The target is an HTH marR-type domain-containing protein from the Parcubacteria group.

Target sequence: MHSHTHDSEAVARAASRFFALRGAVRTKLAQGQRLGSSAWLRIETLKFITDYHHPTMGDVAEYFSITAPSATSLVTGLVRDGLVVRTRDPRDRRIARLSLSRAGKAKLEKILTRGTAIFDELFAQLSVAELAQFTETLERILCAARE

Starting minibinder sequence: GYNPYFLRYFAHYAAEQEDVLLDQYREVKPQLRESTQADMEEYLRLLRERRDAGPDGDDEALAERIFRLYLKLDRVFDAFGLSDAEAQRRARQ

Predicted structure:
């Protein structure tokens, strides 16, 4: 694999398009789910609990930069709706640890499946060859980023 | 430091959508910690300053401050589905 030195402006333009794409994906996911910002936070909380091994209420508040009362209200709602389960930390029973219920896992899977369909819409303007090239280019960048 | 062409392009792009982000921020503000509210309000103020400078306003220091705050706030943008400039244009449909 050859290493290239590129014009600084060309690199800047490419990086700018990446941030724009991130924003477009975010909006499409929110619009496709027909969600406002508060409902979106509920989905992000399910994803956080899935990605992080048994987070605490404090972890939720810190991760999302919200107040402790807001984190409590958010999680309590998810528990009431049967999507999140609270259990006691074995080392300190005053600490609640969070996991997804079976229903919570199923709901998140459905949301993520619907979310992947958004990419069909986003990539519709690309030919088969263009999409294949785009995918290959992304893999090379990801490999470089991983070292 | 950051690539100056990237900073200029990013700041211009972000500032074009300041009004939409402000409206979205007002919806979520009561849930945010006070320090995060301060960071968001500073970010919005810097975007307004950049927008007011016009298309040729390429103050690199301002652009760097905008991008540094954007990075600091990235999780908030993700958590609440807040639009960046490109997404804001589509959301206004």
């Amino acid at each position: 694999m050859h290493s290239h030195t590129h014009d600084s402006e060309a690199v800047a333009r490419a990086a700018s398009r990446f941030f724009a794409l991130r924003g477009a994906v975010r909006t499409k996911l929110a619009q496709g789910q027909r969600l406002g910002s508060s409902a979106w936070l509920r989905i992000e909380t399910l994803k956080f609990i899935t990605d992080y091994h048994h987070p605490t209420m404090g972890d939720v508040a810190e991760y999302f930069s919200i107040t402790a009362p807001s984190a409590t209200s958010l999680v309590t709602g998810l528990v009431r709706d049967g999507l999140v389960v609270r259990t006691r930390d074995p080392r300190d029973r005053r600490i609640a640890r969070l996991s997804l219920s079976r229903a919570g896992k199923a709901k998140l899977e459905k949301i993520l499946t619907r979310g992947t369909a958004i990419f069909d819409e986003l990539f519709a303007q690309l030919s088969v060859a263009e999409l294949a090239q785009f995918t290959e280019t992304l893999e090379r960048i990801l490999c470089a980023a991983r070292e | 430091g950051y690539n100056p062409y990237f900073l200029r392009y990013f700041a211009h792009y972000a500032a074009e959508q300041e009004d939409v982000l402000l409206d979205q921020y007002r919806e979520v503000k009561p849930q945010l910690r006070e320090s995060t509210q301060a960071d968001m309000e500073e970010y919005l103020r810097l975007l307004r300053e950049r927008r007011d400078a016009g298309p040729d306003g390429d103050d690199e220091a301002l652009a760097e401050r905008i991008f540094r705050l954007y990075l600091k706030l990235d999780r908030v943008f993700d958590a609440f589905g807040l639009s960046d400039a490109e997404a804001q244009r589509r959301a206004r449909q």

All structures and changes in binding described here are computed predictions, not measurements.

Would you expect Leu32Met to help this binder engage the target?

Prediction: No, it should hinder engagement. The binder's loop residue Leu32 only grazes target Ser65, Ile66 and Thr67, yet with the more flexible methionine the complex cannot be modelled reliably. Such light contacts do not explain the loss, and leucine stays.

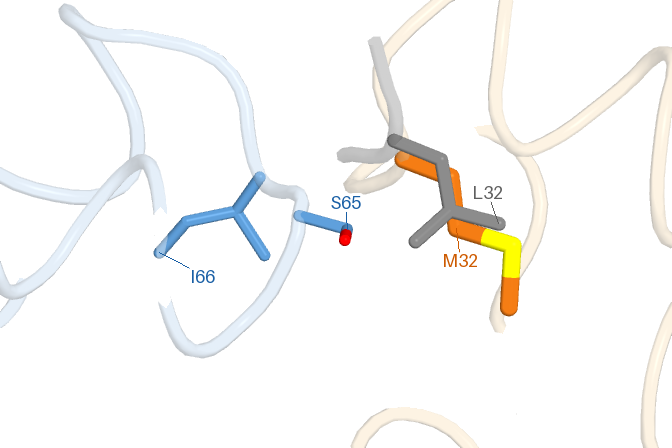
Leu32Met near target Ser65 and Ile66, with the old side chain gray, the new one orange and target residues blue. Only one of the repeated predictions is pictured each time, with dashes for its possible hydrogen bonds; some don't hold up in repeat predictions, and the text doesn't count them.

Does Leu82Phe compromise recognition of the target?

Prediction: No, recognition improves. Leu82, in a binder loop, brushes target Arg26 and Ser37. Phe82 makes a backbone hydrogen bond to Arg26, while binder Ser83 and Asp84 gain contact with target Thr27. The larger ring may help seat the loop, and this mutant becomes the best design so far.

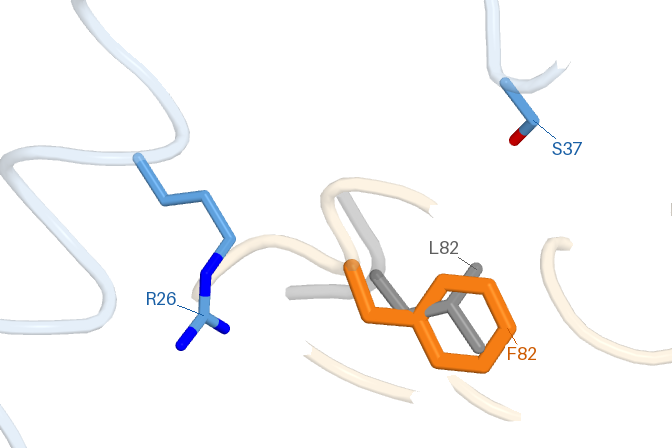
Leu82Phe beside target Arg26 and Ser37.

How would Gln31Met change the binder's engagement with the target?

Prediction: It strengthens engagement. This helix 1 position keeps its backbone hydrogen bond with target Thr67 and adds packing against target Leu41 and Ser70. A nonpolar side chain plausibly suits Leu41 better than an amide does. Although contacts with target Ala20 and Gly23 are lost elsewhere, Met31 is carried forward.

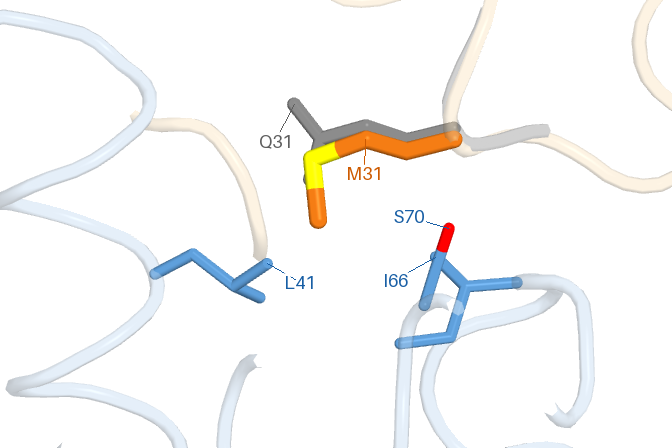
Gln31Met among target Leu41, Ile66 and Ser70.

Would you expect Tyr13Asp to help engagement?

Prediction: No, engagement seems unaffected. Binder Tyr13, in helix 1, has no stable contact here. Aspartate forms a salt bridge with target Arg17, and binder Tyr9 gains contacts with target Glu9 and Arg13. The charge pair may barely repay the cost of shedding water, and the mutant is not kept.

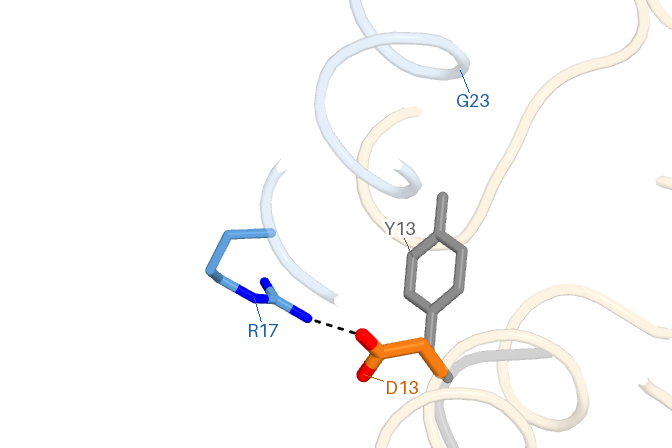
Tyr13Asp with target Arg17 and Gly23.

Does Phe6His compromise recognition?

Prediction: Yes, recognition is compromised. Phe6, in binder helix 1, rests against target Phe19. Histidine instead touches target Val11 and hydrogen-bonds to the backbone of target Ser8. These contacts apparently cannot make up for the aromatic pairing, so Phe6 remains.

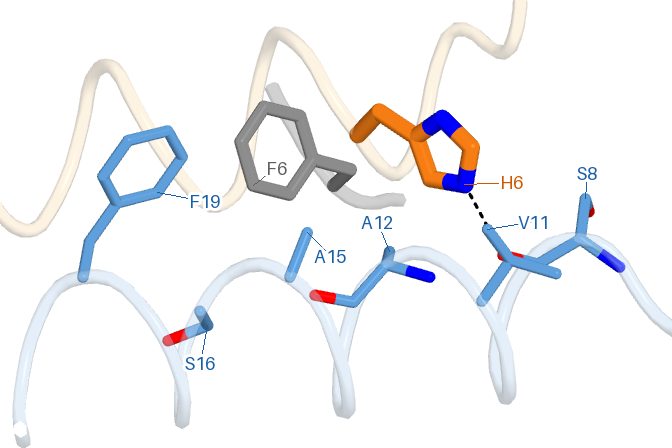
Phe6His with target Ser8, Val11, Ala15 and Phe19.

How would Arg75Glu/Phe80Tyr/Asp84Ile change engagement?

Prediction: It weakens engagement greatly, leaving no dependable bound structure. Beforehand, binder helix 3 sets Arg75 against target Tyr63 and Phe80 against target Ser37, Leu41 and Ile66, while loop residue Asp84 skims target Gly23. The reversed charge or a hydroxyl in a largely nonpolar patch could be responsible, but the replacements cannot be separated. All are dropped.

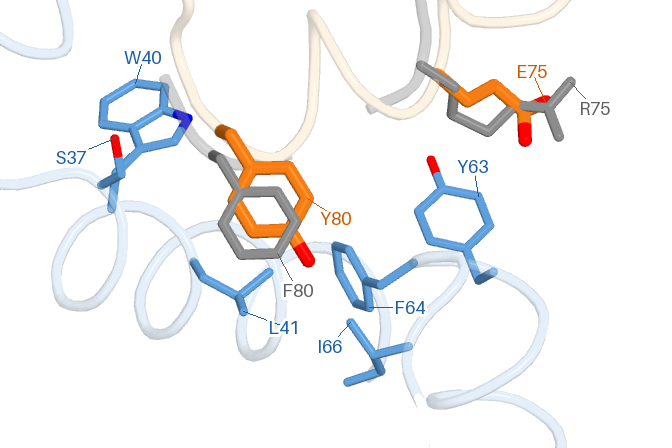
Phe80Tyr and Arg75Glu near target Ser37, Leu41, Tyr63 and Ile66.

Would you expect Phe67Leu to help the binder engage?

Prediction: No, engagement should stay about the same. Neither side chain at this helix 3 position holds a contact with the target in this comparison, and both are hydrophobic. Phe67 stays.

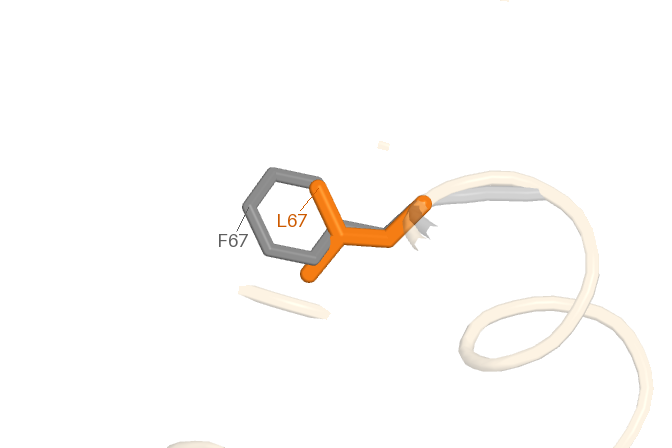
Phe67Leu, with the old binder laid onto the new pose and no target residue near enough to draw.

Does Arg75Thr/Asp78Gln/Phe80Tyr compromise recognition?

Prediction: Yes, recognition suffers. In binder helix 3, Thr75 preserves the contact with target Tyr63, but neutral Gln78 gives up aspartate's salt bridges to target Arg22 and Arg26. Tyr80 loses both target Ile66 and the backbone hydrogen bond to target Ser37. Either position could account for the decline, despite new contacts from binder Tyr9. The mutant is set aside.

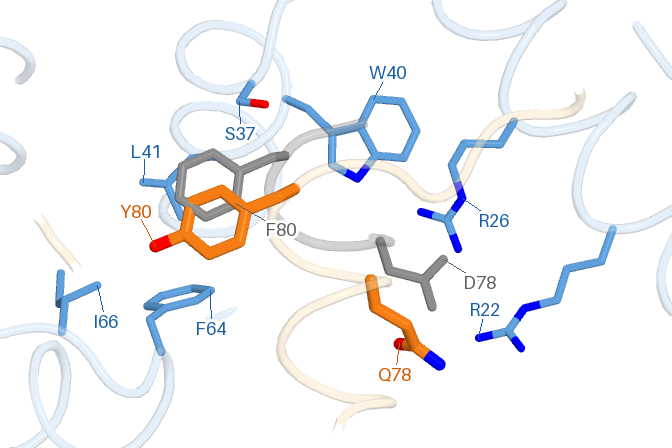
Phe80Tyr and Asp78Gln with target Arg22, Arg26, Ser37, Leu41 and Ile66.

How would Val28His/Met31Ile/Asp78His/Phe82Gln change engagement?

Prediction: It weakens engagement sharply, and the binder's placement becomes uncertain. The mutant removes the methionine lying against target Leu41 and Ser70 and the charge paired with target Arg22 and Arg26. It also puts polar groups at binder positions 28 and 82, which lightly touched target Ser37. No single cause can be identified, and nothing is kept.

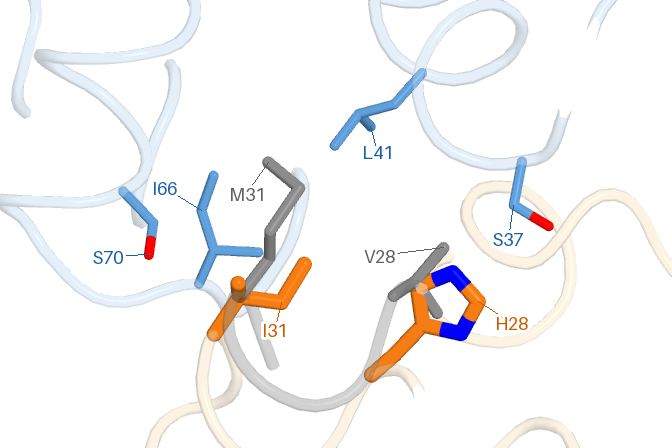
Met31Ile and Val28His near target Ser37, Leu41, Ile66 and Ser70.

Would you expect Arg33Val/Phe77Leu/Asp78Trp to help engagement?

Prediction: Yes, it should help. In the binder loop, Val33 loses arginine's salt bridge to target Glu62 but keeps the backbone hydrogen bond with target Ser65 and packs against Ser65, Ile66 and Thr67. In helix 3, Leu77 just grazes target Arg26, as phenylalanine did. Trp78 exchanges salt bridges for packing against target Arg22, Arg26 and Leu29.

Arginine offers a hydrocarbon stem and a flat end as well as a charge, so a broad ring may suit this surface. The credit belongs to the replacements as a group, and all are carried forward.

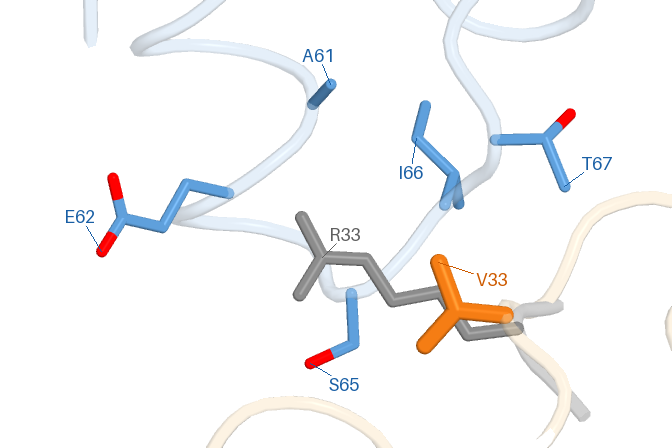
Arg33Val beside target Glu62, Ser65, Ile66 and Thr67.

Does Tyr5Phe/Met31Gln/Trp78Glu/Ala85Val compromise recognition?

Prediction: Yes, recognition is weaker. Binder Phe5 and Gln31 keep their predecessors' contacts, and position 85 in helix 4 stays clear of the target. Glu78 restores salt bridges with target Arg22 and Arg26, but sacrifices tryptophan's packing and sits close to the like charge of target Glu44. That trade is a plausible cause, though undoing the earlier Gln31Met gain may also matter. The mutant is discarded.

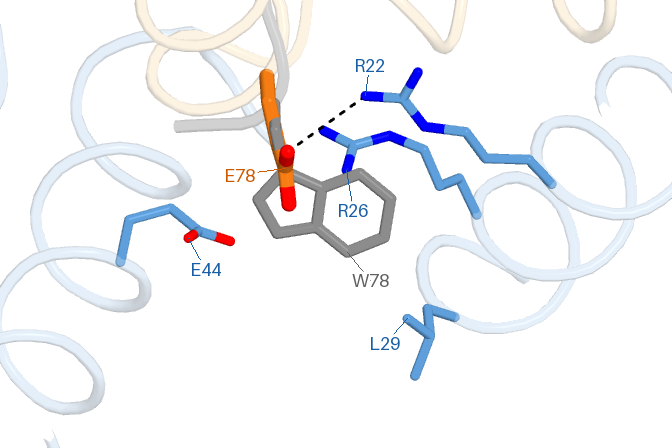
Trp78Glu among target Arg22, Arg26, Leu29 and Glu44.

How would Tyr9Ser/Met31Tyr/Phe80Val change engagement?

Prediction: It weakens engagement severely. In binder helix 1, Tyr9 hydrogen-bonds to target Glu9 and Arg13 and covers target Ala12, whereas serine merely brushes target Ser16. Val80 loses phenylalanine's packing on target Ser37, Leu41 and Ile66. Tyr31 adds contact with Ile66, and other contacts appear elsewhere, but these probably cannot offset the lost rings. None of the replacements stays.

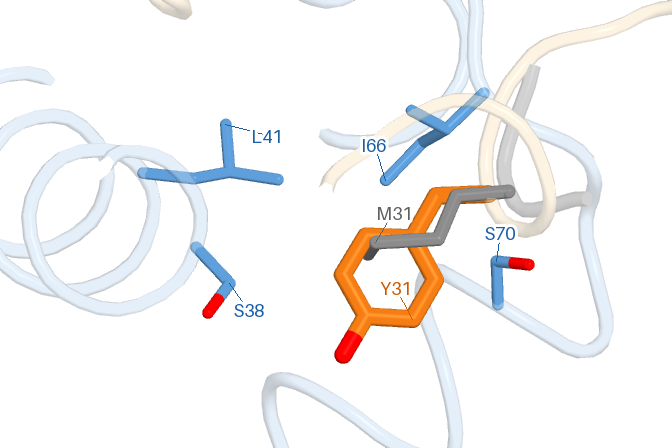
Met31Tyr near target Ser38, Leu41, Ile66 and Ser70.

Would you expect Tyr5His/Tyr13Asp/Glu49Lys/Ser83Ala to help engagement?

Prediction: Yes, engagement should improve. In helix 1, His5 retains target Glu9 but releases target Ser8, and Asp13 trades packing on target Ala20 for a salt bridge with target Arg17. In the loop, Ala83 settles against target Thr27, which serine only skimmed. Position 49 in helix 2 has no lasting contact either way. Tyr13Asp alone made little difference earlier, so the gain may depend on its companions or the changed background. The whole set is kept.

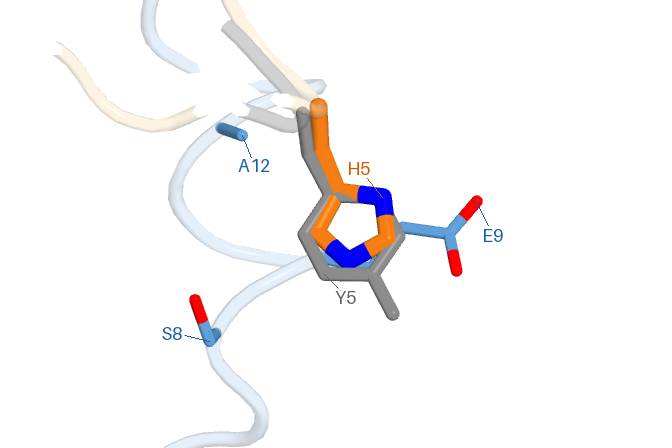
Tyr5His beside target Ser8, Glu9 and Ala12.

Does Phe6Met/Leu77Trp/Trp78Tyr/Gln88His compromise recognition?

Prediction: Yes, recognition declines. Binder Met6 loses phenylalanine's hold on target Ala12, Ala15, Ser16 and Phe19. Tyr78 hydrogen-bonds to target Glu44 but leaves target Arg22, Arg26 and Leu29. Positions 77 and 88 contribute little contact before or after, while binder Phe80 loses target Ile66 and Phe82 its bond to Arg26. Reduced packing is the likely cause, and the mutant is dropped.

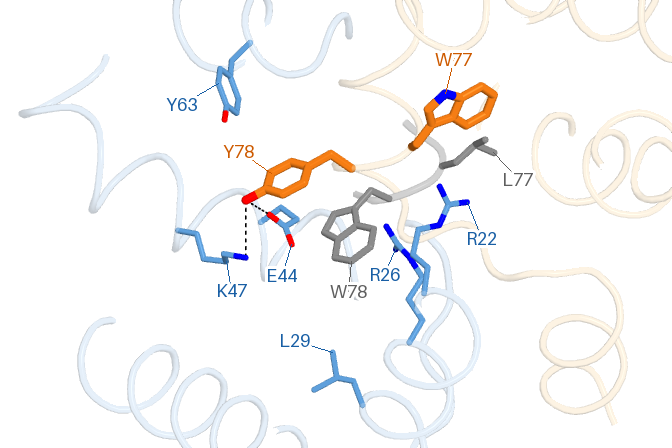
Trp78Tyr and Leu77Trp with target Arg22, Arg26, Leu29 and Glu44.

How would Gln88Phe change engagement?

Prediction: It leaves engagement essentially unchanged. Gln88, in binder helix 4, makes no persistent contact, and phenylalanine only just reaches target Gln31. The ring probably buries too little surface to matter, so glutamine remains.

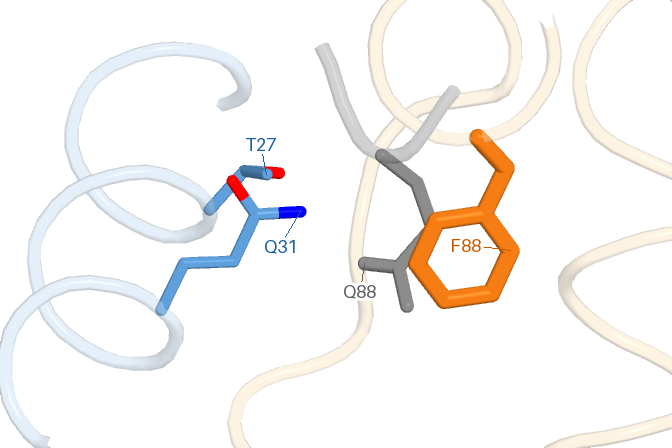
Gln88Phe near target Thr27 and Gln31.

Would you expect Asn3Ala to help engagement?

Prediction: No, it should hinder engagement. Asn3, in the binder's opening loop, hydrogen-bonds to target Ser8, and alanine loses that bond. Binder His5 picks up Ser8, but Phe6 and Tyr9 lose target Ser16, and Phe67 loses target Phe19. Asparagine may therefore help position the start of helix 1, and it stays.

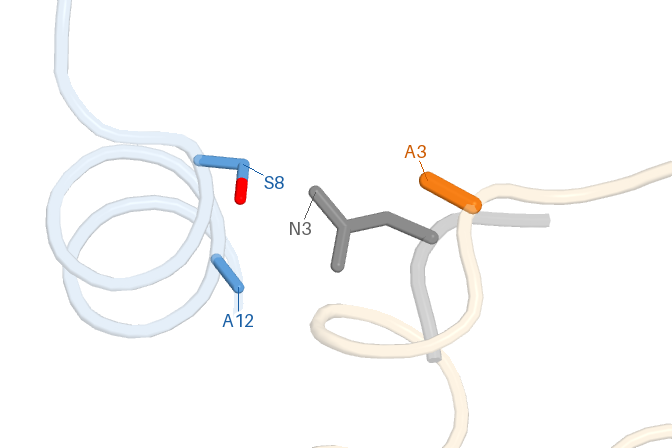
Asn3Ala beside target Ser8 and Ala12.

The best design overall carries Tyr5His/Tyr13Asp/Gln31Met/Arg33Val/Glu49Lys/Phe77Leu/Asp78Trp/Leu82Phe/Ser83Ala. It is predicted to bind far better than the starting design, with a confidently modelled interface.

Final sequence: GYNPHFLRYFAHDAAEQEDVLLDQYREVKPMLVESTQADMEEYLRLLRKRRDAGPDGDDEALAERIFRLYLKLDRVLWAFGFADAEAQRRARQ

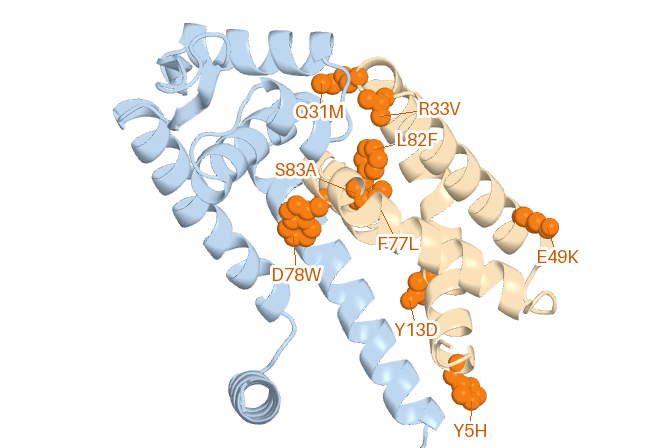
The final complex, with the target pale blue, the binder pale orange and side chains that differ from the start as orange spheres.

The predictions favor a binder that lays aromatic rings over the target's helices: Phe6 against target Phe19, Tyr9 along target Glu9, Ala12 and Arg13, Trp78 across target Arg22, Arg26 and Leu29, and Phe80 against target Leu41 and Ile66. Support for Tyr9, Trp78 and Phe80 comes from combined replacements, so it is less certain. The predictions also favor hydrogen bonding from binder Asn3 to target Ser8, Phe82 in the loop beside target Arg26, and nonpolar Met31, Leu32 and Val33 where the binder's backbone pairs with target Ser65 and Thr67.

They argue against shrinking the rings at binder positions 6, 9, 78 and 80, adding a hydroxyl at 80, or placing glutamate at 78 near target Glu44. An extra salt bridge at position 13 or a ring at peripheral position 88 is expected to offer little by itself.